# Editing an antibody Fv against a RelE/ParE family toxin

The target was a type II toxin-antitoxin system RelE/ParE family toxin from unclassified Brevundimonas.

Target sequence: MAKLRVSRAARADMRGLFRQSVEMFGLRQADAYVASLQDTLDLIATYPKSNRERDDTAPPVRVHPHRAHVIVYALNDQGVLVLRI

Starting Fv, numbered sequentially along VH and along VL: VH: EVKLVESGGGLVQPGGSLRLSCATSGFDIGDYDMAWVRQPPGKALEWLAFIYVFGKIQTTDYSASVKGRFTISRDNSQSILYLQMNTLRAEDSATYYCARQDTVDSDDVYWGQGTLVTVSA VL: QVLMTQTPLSLPVSLGDQASISCRSSQSLLDYDGNTYLEWYLQKPGQSPKLLIYKVSSRASGVPDRFSGSGSGTDFTLKISRVEAEDLGVYYCFQDTHYPLTFGGGTKLEIK

Folding the sequences together gives this model.
């Protein structure tokens, strides 16, 4: 399992989505969202190369869908870095 | 009011270990990135480590100077941030600060007063 | 690791002078979200560091408008239009784009 790190922007994205989920759907549904996001991030860390590397970005990134959003990440010598959600 | 208070510093011999604590109040430690920064006497600030936690997601990172020797951790129920320092060397002598780091558009950065660590034979 | 090089190391000034401090990074500090995470801190004698500027040019709350930040990519500048006694201390640049996070070596602003 690759080491997973989260960028400053992705940390802000995650907290913003959680707050929005609490406002729209309440705490129980927001907690379920966090759990599903954790499962998806674990999947990415386990199979980081399963999503193709995009050659149309600089630097290249990979994307993985999660519900209505996409997880944008990079894979390097230090593991997975989540860039945006 | 936001407060951060470091403790656990002191005199230790080379090769020894020390655990620093950062007691926090006025905010939920689980909502923020938390960091350790050090400053040797008369020298520049050096960022050492941070910890981010969101649910079960935990991300940590370390400067090259301490990776493998120092471990950042936290106890949300007690509102305490820790720095476990192993295999200490003379060059680890410094004042150690804990800090609450924040997101892109916020100026809500808070630092403790620091705790002194002296590594001397 | 991103190197942050500050110049000068010491900057003697008279009160009322303009001061200018340079920070250069070994890599671009532009991130994927279009932001550049370059900050400036002031550490006054005997105190913890205090944030002055974030994202290159945004002043933190309570920071006077005589402080201004500028730059892009790898070259950044902090200017103080009229130095006051309360501005004396050591200034650090700091980058939060690349892990590990890094400070510059510091610039001591002092009265000549």

All structures and binding outcomes here were predicted computationally, not measured.

## VL Y37Q/Y99W

In the starting design, the first template, VL Y37 (CDR-L1) rested against target R8. VL Y99 (CDR-L3) lay on target R5 and hydrogen-bonded to R11 and the V6 backbone.

Mutant VL Y37Q/Y99W showed diminished predicted binding. It could not be placed reliably on the target, so its contacts were unknown. Either losing the ring beside R8 or forcing a larger one beside V6 may have been responsible.

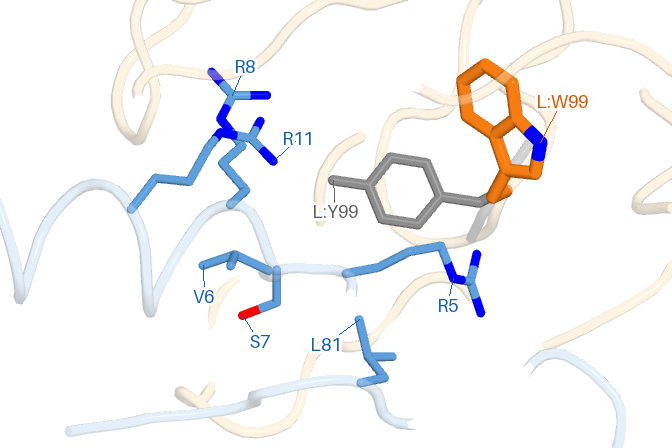
VL Y99W overlaid on the template's pose near target R5, V6 and R11, with the old side chain gray, the new one orange and target residues blue. These views use one predicted model apiece and draw its polar contacts as dashes; the text goes by what most predictions agree on, which may be fewer bonds.

## VH G55M and VL Y32M

VH G55 (CDR-H2) only grazed target V34, while VL Y32 (CDR-L1) packed against target P59 and L83.

As a result of these edits, predicted affinity was lost. Again no dependable pose emerged. Flexible methionine may have been a poor substitute for a flat ring, though the glycine edit could also have contributed.

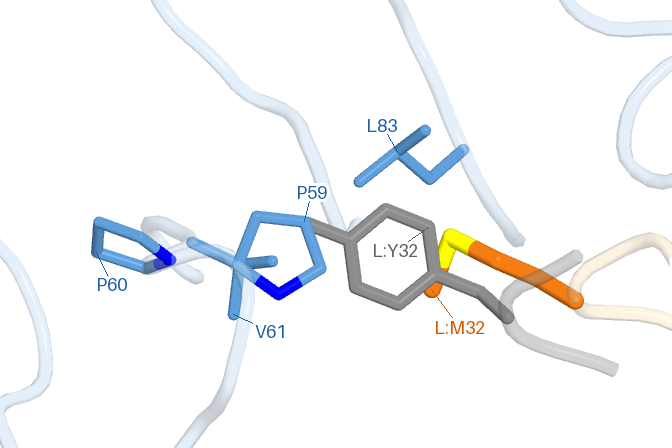
VL Y32M near target P59, V61 and L83.

## VH I57V/V104I

VH I57 (CDR-H2) touched the target's helical residues M14, Q38 and L41, and VH V104 (CDR-H3) touched target R8.

Introduced into the template, the pair produced no net change in predicted binding, so it was not kept. VH V57 met target V34 and Q38, VH I104 met target A12, and VH Y52 lost target M14. These conservative edits apparently just redistributed the packing.

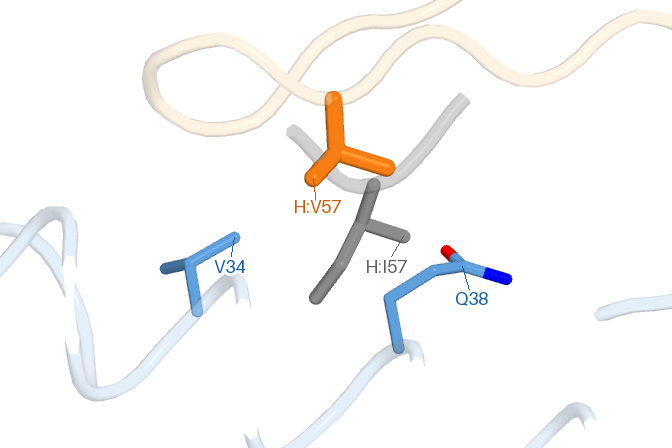
VH I57V beside target V34 and Q38, with the old binder overlaid on the new pose.

## VH Y52F

VH Y52 (CDR-H2) lay against R11, M14 and R15 on one target helix.

Mutant VH Y52F showed enhanced predicted binding and became the template. The phenylalanine kept those contacts and added target V6. VH T103 and V104 gained target R11 and R15 respectively, although the salt bridge from VL E39 to target R8 disappeared. Only a hydroxyl had been removed, suggesting that this site, lined by valine, methionine and arginine stems, preferred a wholly nonpolar ring.

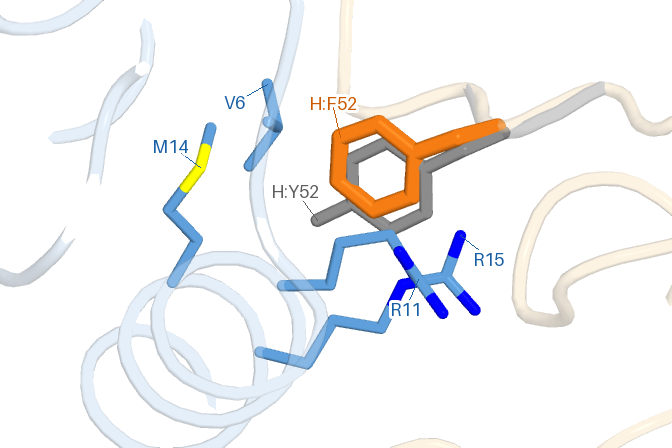
VH Y52F among target V6, R11, M14 and R15.

## VH G55K/T103Y

VH G55 brushed target V34 and Q38. VH T103 (CDR-H3) made a backbone hydrogen bond to target R8 and touched R11 and A12.

With these edits, predicted affinity was neither gained nor lost, and the template stayed. VH K55 packed against target F18 and V34, while VH Y103 lay on target R11 and R15 without the bond to R8. The added packing may have merely offset that loss.

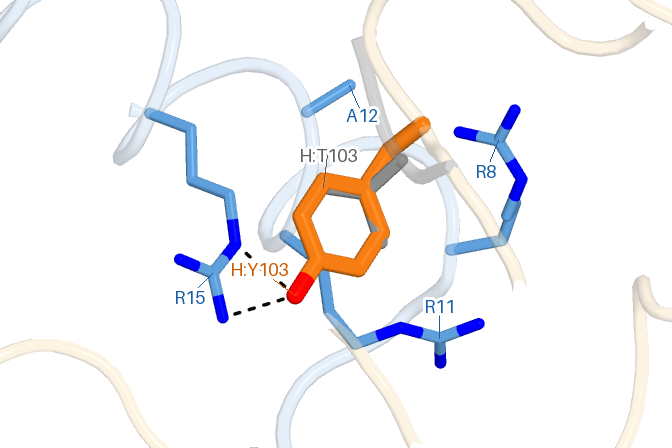
VH T103Y near target R8, R11, A12 and R15.

## VH F50V and VL Y99S

VH F50 (CDR-H2) leaned on target R11. VL Y99 touched target R5, V6 and L81, hydrogen-bonding to R11 and the V6 backbone.

In the template, these edits produced a loss in predicted binding. VH V50 made no lasting contact, VL S99 only hydrogen-bonded to target R5, and VH V53 and F54 lost their contacts with target R15. Shrinking both side chains probably left R11 poorly supported.

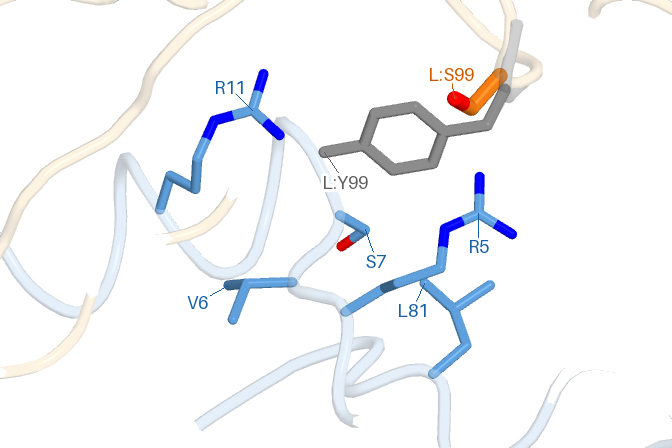
VL Y99S near target R5, V6 and R11.

## VH F54V and VL Y99D

VH F54 (CDR-H2) sat among target M14, R15, F18 and V34. VL Y99 lay along the target strand carrying R5 and V6.

The mutant preserved predicted binding and was not adopted. In a shifted pose, VH V54 kept the same partners and VL D99 formed a salt bridge with target R5. That charge pair may have compensated for lost contacts, including VH F52 with target V6.

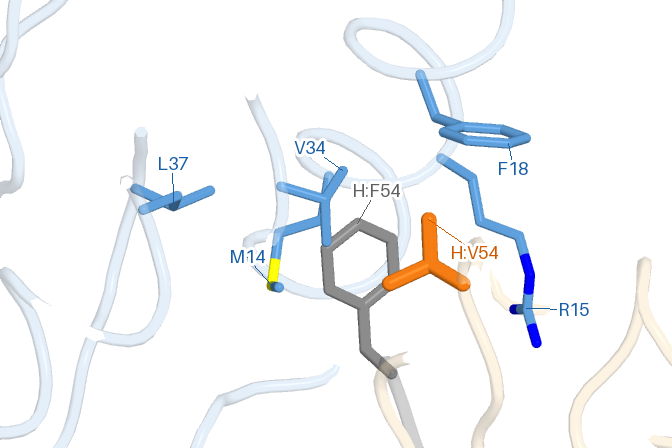
VH F54V beside target M14, R15, F18 and V34.

## VH F52E and VL Y32I

VH F52 packed against target V6, R11, M14 and R15, and VL Y32 against target P59, L83 and R84.

As a result of these edits, much predicted affinity was lost. No trustworthy pose was found. Despite the nearby arginines, a carboxylate probably suited the nonpolar V6 and M14 poorly, but the simultaneous loss of VL Y32 prevented assigning blame.

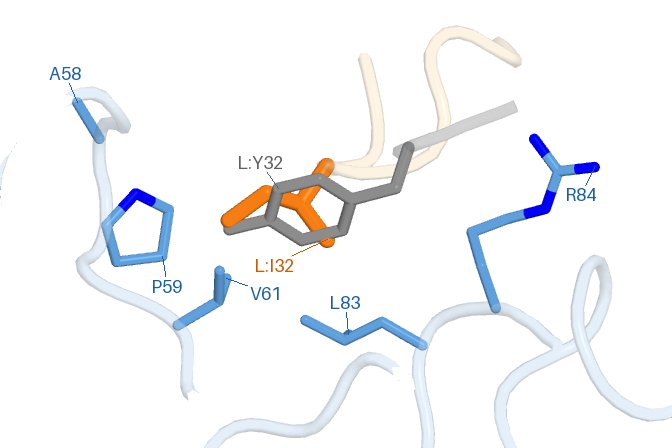
VL Y32I overlaid on the template's pose near target P59, L83 and R84.

## VH F52Y/Q58V

These edits returned the hydroxyl to VH F52, beside target V6 and M14, and replaced VH Q58 (CDR-H2), which had no consistent target contact.

Introduced into the template, they produced a loss in predicted binding. VH Y52 no longer reached target V6, VH V58 stayed out of contact, and CDR-H3 lost packing against target R11 and R15. This largely reversed the gains of VH Y52F, making the hydroxyl the likelier cause.

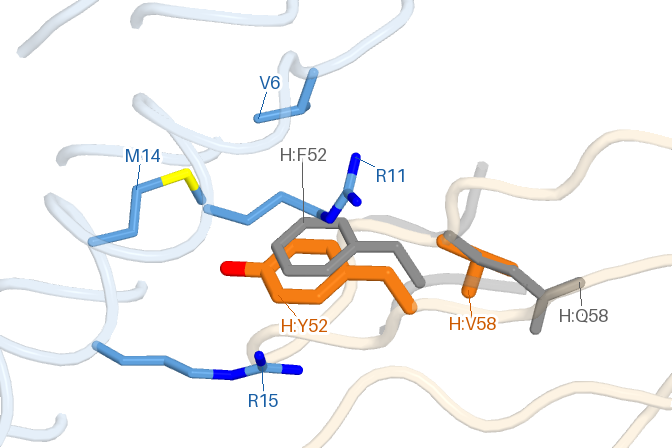
VH F52Y/Q58V with target V6, R11, M14 and R15.

## VL D33Y

VL D33 (CDR-L1) touched target A9 and R84.

Mutant VL D33Y preserved predicted binding, leaving the template unchanged. The tyrosine packed against target V72 and R84, but neighboring VL Y32 lost target L83 and R84, and VL D31 lost its hydrogen bond to the target A9 backbone. The new ring seemed to gain contacts at its neighbors' expense.

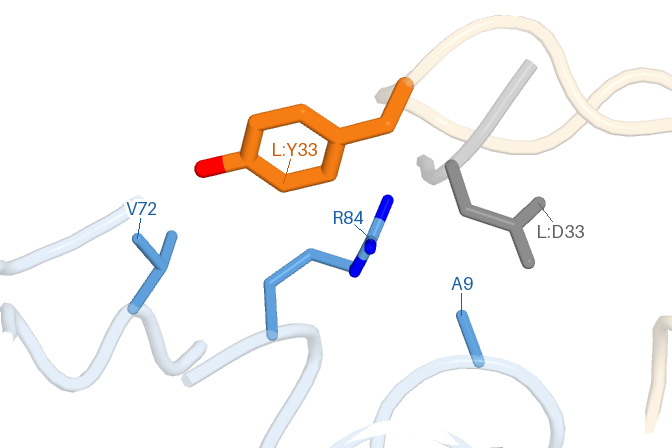
VL D33Y near target A9, V72 and R84.

## VH F54H/V104I

VH F54 contacted target M14, R15, F18 and V34, and VH V104 contacted target R15 and R19.

With this pair, predicted affinity was neither gained nor lost, and it was not retained. The Fv bound differently in the model, with VH H54 on target P59 and L83 and VH I104 on target V6, R8 and R11. The tie therefore said little about how histidine would fit the original site.

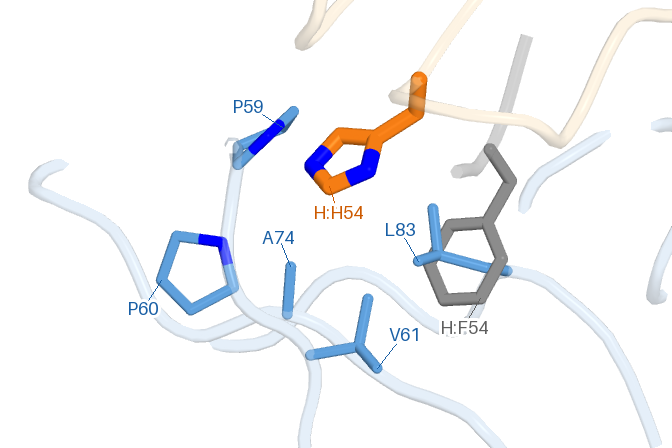
VH F54H near target P59 and L83, with the old binder overlaid on the new pose.

## VH G55L and VL Y32H

VH G55 lay at the edge of target V34 and Q38, while VL Y32 covered target P59, L83 and R84.

In the template, these edits produced a loss in predicted binding. VH L55 reached target F18 and V34, but nearby VH F52, V53 and I57 each lost contact with a partner. VL H32 hydrogen-bonded to the target L83 backbone and let go of P59. Leucine may have disturbed CDR-H2, or the smaller, more polar ring may have packed less well.

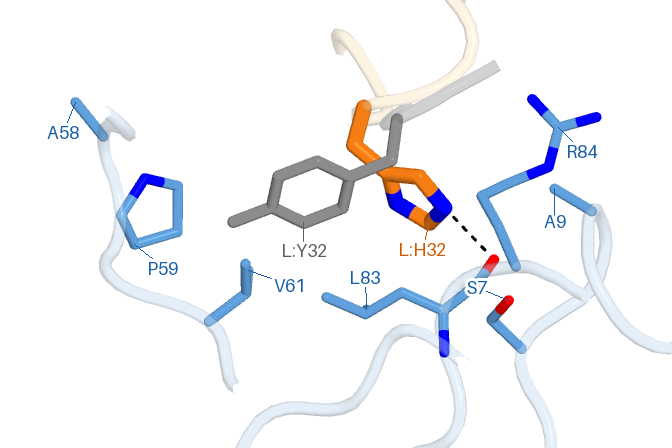
VL Y32H near target P59, L83 and R84.

## VH T103S/V104L

VH T103 touched target R11 and A12 and bonded through its backbone to R8. VH V104 rested on target R15 and R19.

Mutant VH T103S/V104L showed enhanced predicted binding and became the template. The serine kept target R8 and R11, the leucine kept R15 and R19, and VH K56 gained a backbone hydrogen bond to target Q38. Such similar contacts did not clearly explain the gain, though removing both beta-branched side chains may have eased CDR-H3 against the helix.

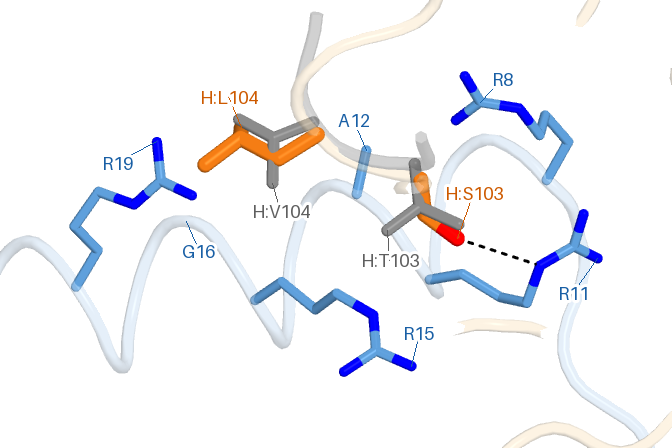
VH T103S/V104L along target R8, R11, R15 and R19.

## VH F52Y/S103T

Both edits restored starting residues. VH F52 touched target V6, R11, M14 and R15, and VH S103 contacted target R8 and R11.

As a result of these reversions, predicted affinity was lost. VH Y52 kept the same partners, but VH T103 no longer packed on target R11, and VH S106 lost a hydrogen bond to target R8. The result fitted a preference for phenylalanine at VH 52 without separating the edits.

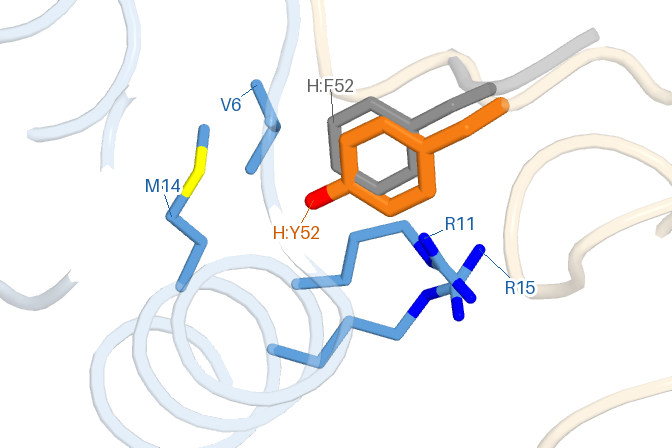
VH F52Y among target V6, R11, M14 and R15.

## VH F54D and VL D31E

VH F54 sat in the largely hydrophobic patch of target M14, R15, F18, V34 and L37. VL D31 (CDR-L1) touched target A9 and hydrogen-bonded to its backbone.

Introduced into the template, the pair produced a loss in predicted binding. The Fv adopted another pose, with salt bridges from VH D54 to target R84 and from VL E31 to target R15. These apparently could not replace the hydrophobic packing.

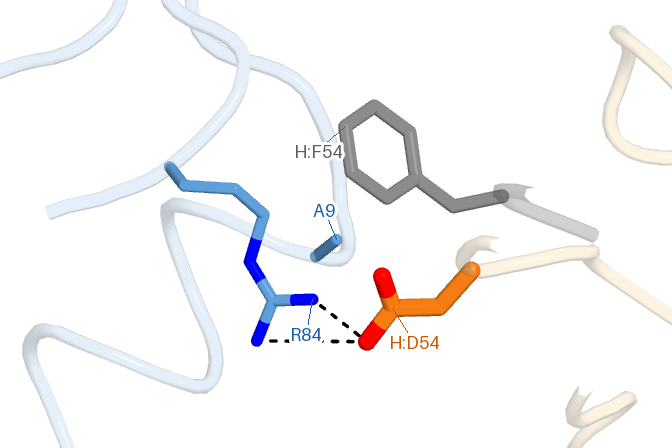
VH F54D near target A9 and R84, with the old binder overlaid on the new pose.

## VL D33A/Y99Q

VL D33 touched target A9 and R84. VL Y99 packed on target V6 and hydrogen-bonded to its backbone and to R11.

Mutant VL D33A/Y99Q showed enhanced predicted binding and became the template. VL A33 kept target R84, VL Q99 kept the V6 backbone bond, and VL Y32 gained target V61 and V72, although CDR-H3 lost hydrogen bonds to target R8. Alanine may have let the adjacent ring settle while glutamine maintained the strand contact, but neither edit was tested alone.

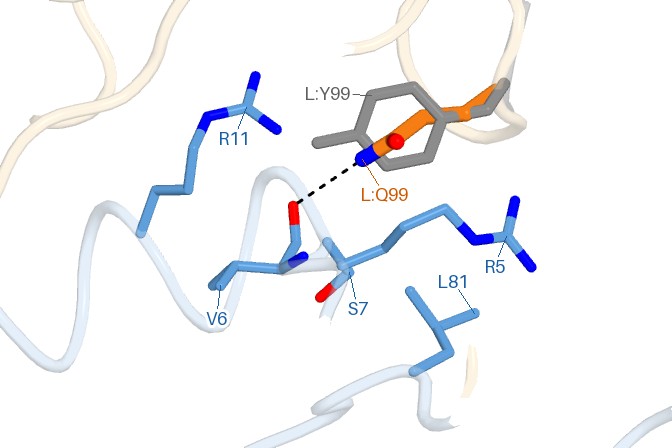
VL Y99Q near target R5, V6 and R11.

## VH F54Y and VL Y32S

VH F54 contacted target M14, R15, F18, V34 and L37. VL Y32 spread across target T57, V61, V72, L83 and R84.

With these edits, predicted affinity was lost. VH Y54 gave up target R15 and F18, and VL S32 only skimmed target L83. Losing the broad contact of VL Y32 was a plausible cause, and the added hydroxyl at VH 54 may have contributed.

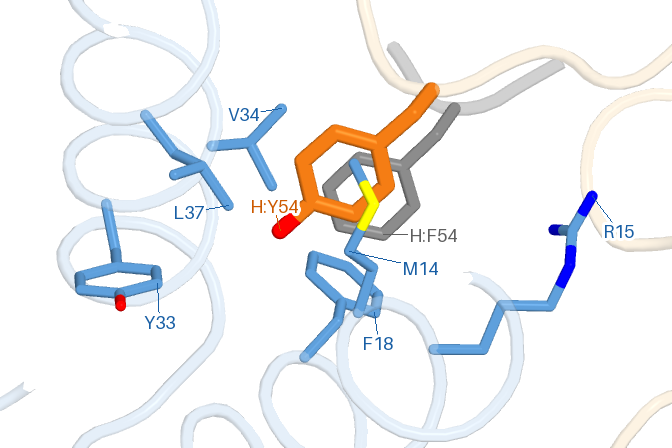
VH F54Y near target M14, F18, V34 and L37.

## The resulting design

The best design carried VH Y52F/T103S/V104L and VL D33A/Y99Q. Its predicted binding was far better than the starting design's, and its modelled interface was moderately confident.

Final Fv: VH: EVKLVESGGGLVQPGGSLRLSCATSGFDIGDYDMAWVRQPPGKALEWLAFIFVFGKIQTTDYSASVKGRFTISRDNSQSILYLQMNTLRAEDSATYYCARQDSLDSDDVYWGQGTLVTVSA VL: QVLMTQTPLSLPVSLGDQASISCRSSQSLLDYAGNTYLEWYLQKPGQSPKLLIYKVSSRASGVPDRFSGSGSGTDFTLKISRVEAEDLGVYYCFQDTHQPLTFGGGTKLEIK

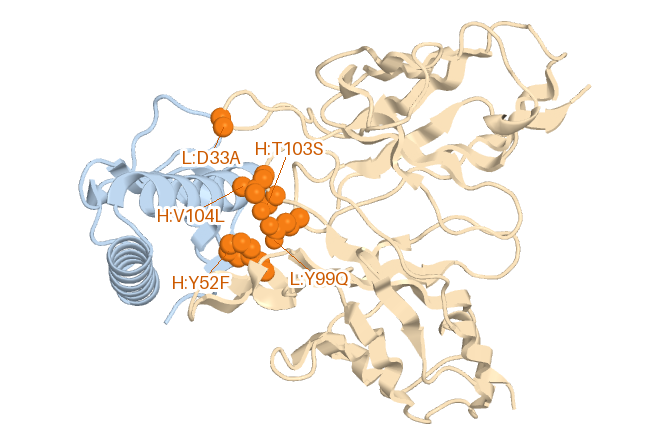
The final complex, with the target pale blue, the binder pale orange and side chains that differ from the start as orange spheres.

## What the predictions favored

The interface centered on the target helix bearing R8, R11 and R15. The best model met their charges with VH D33, VL E39 and VL D96, none of which was varied, and packed VH F50 and VL Y37 against R11 and R8 respectively.

The clearest preference, isolated by a single edit, was phenylalanine over tyrosine at VH 52, beside target V6 and M14. The neighboring patch around target F18 and V34 appeared to favor a nonpolar VH 54: phenylalanine was retained, and valine was tolerated alongside VL Y99D. In CDR-H3, the predictions favored serine at VH 103 together with leucine at VH 104.

In VL, they favored tyrosine at 32 against target V61, V72 and L83, and a small alanine at 33 combined with glutamine at 99, which bonded to the target V6 backbone.

Replacing VL Y32 or placing acids at VH 52 or 54 always accompanied weaker predicted binding, and enlarging VH G55 never brought a gain, although all these edits came paired with others. On this arginine-rich target, the predictions favored keeping acids out of the hydrophobic sites and giving those sites nonpolar side chains.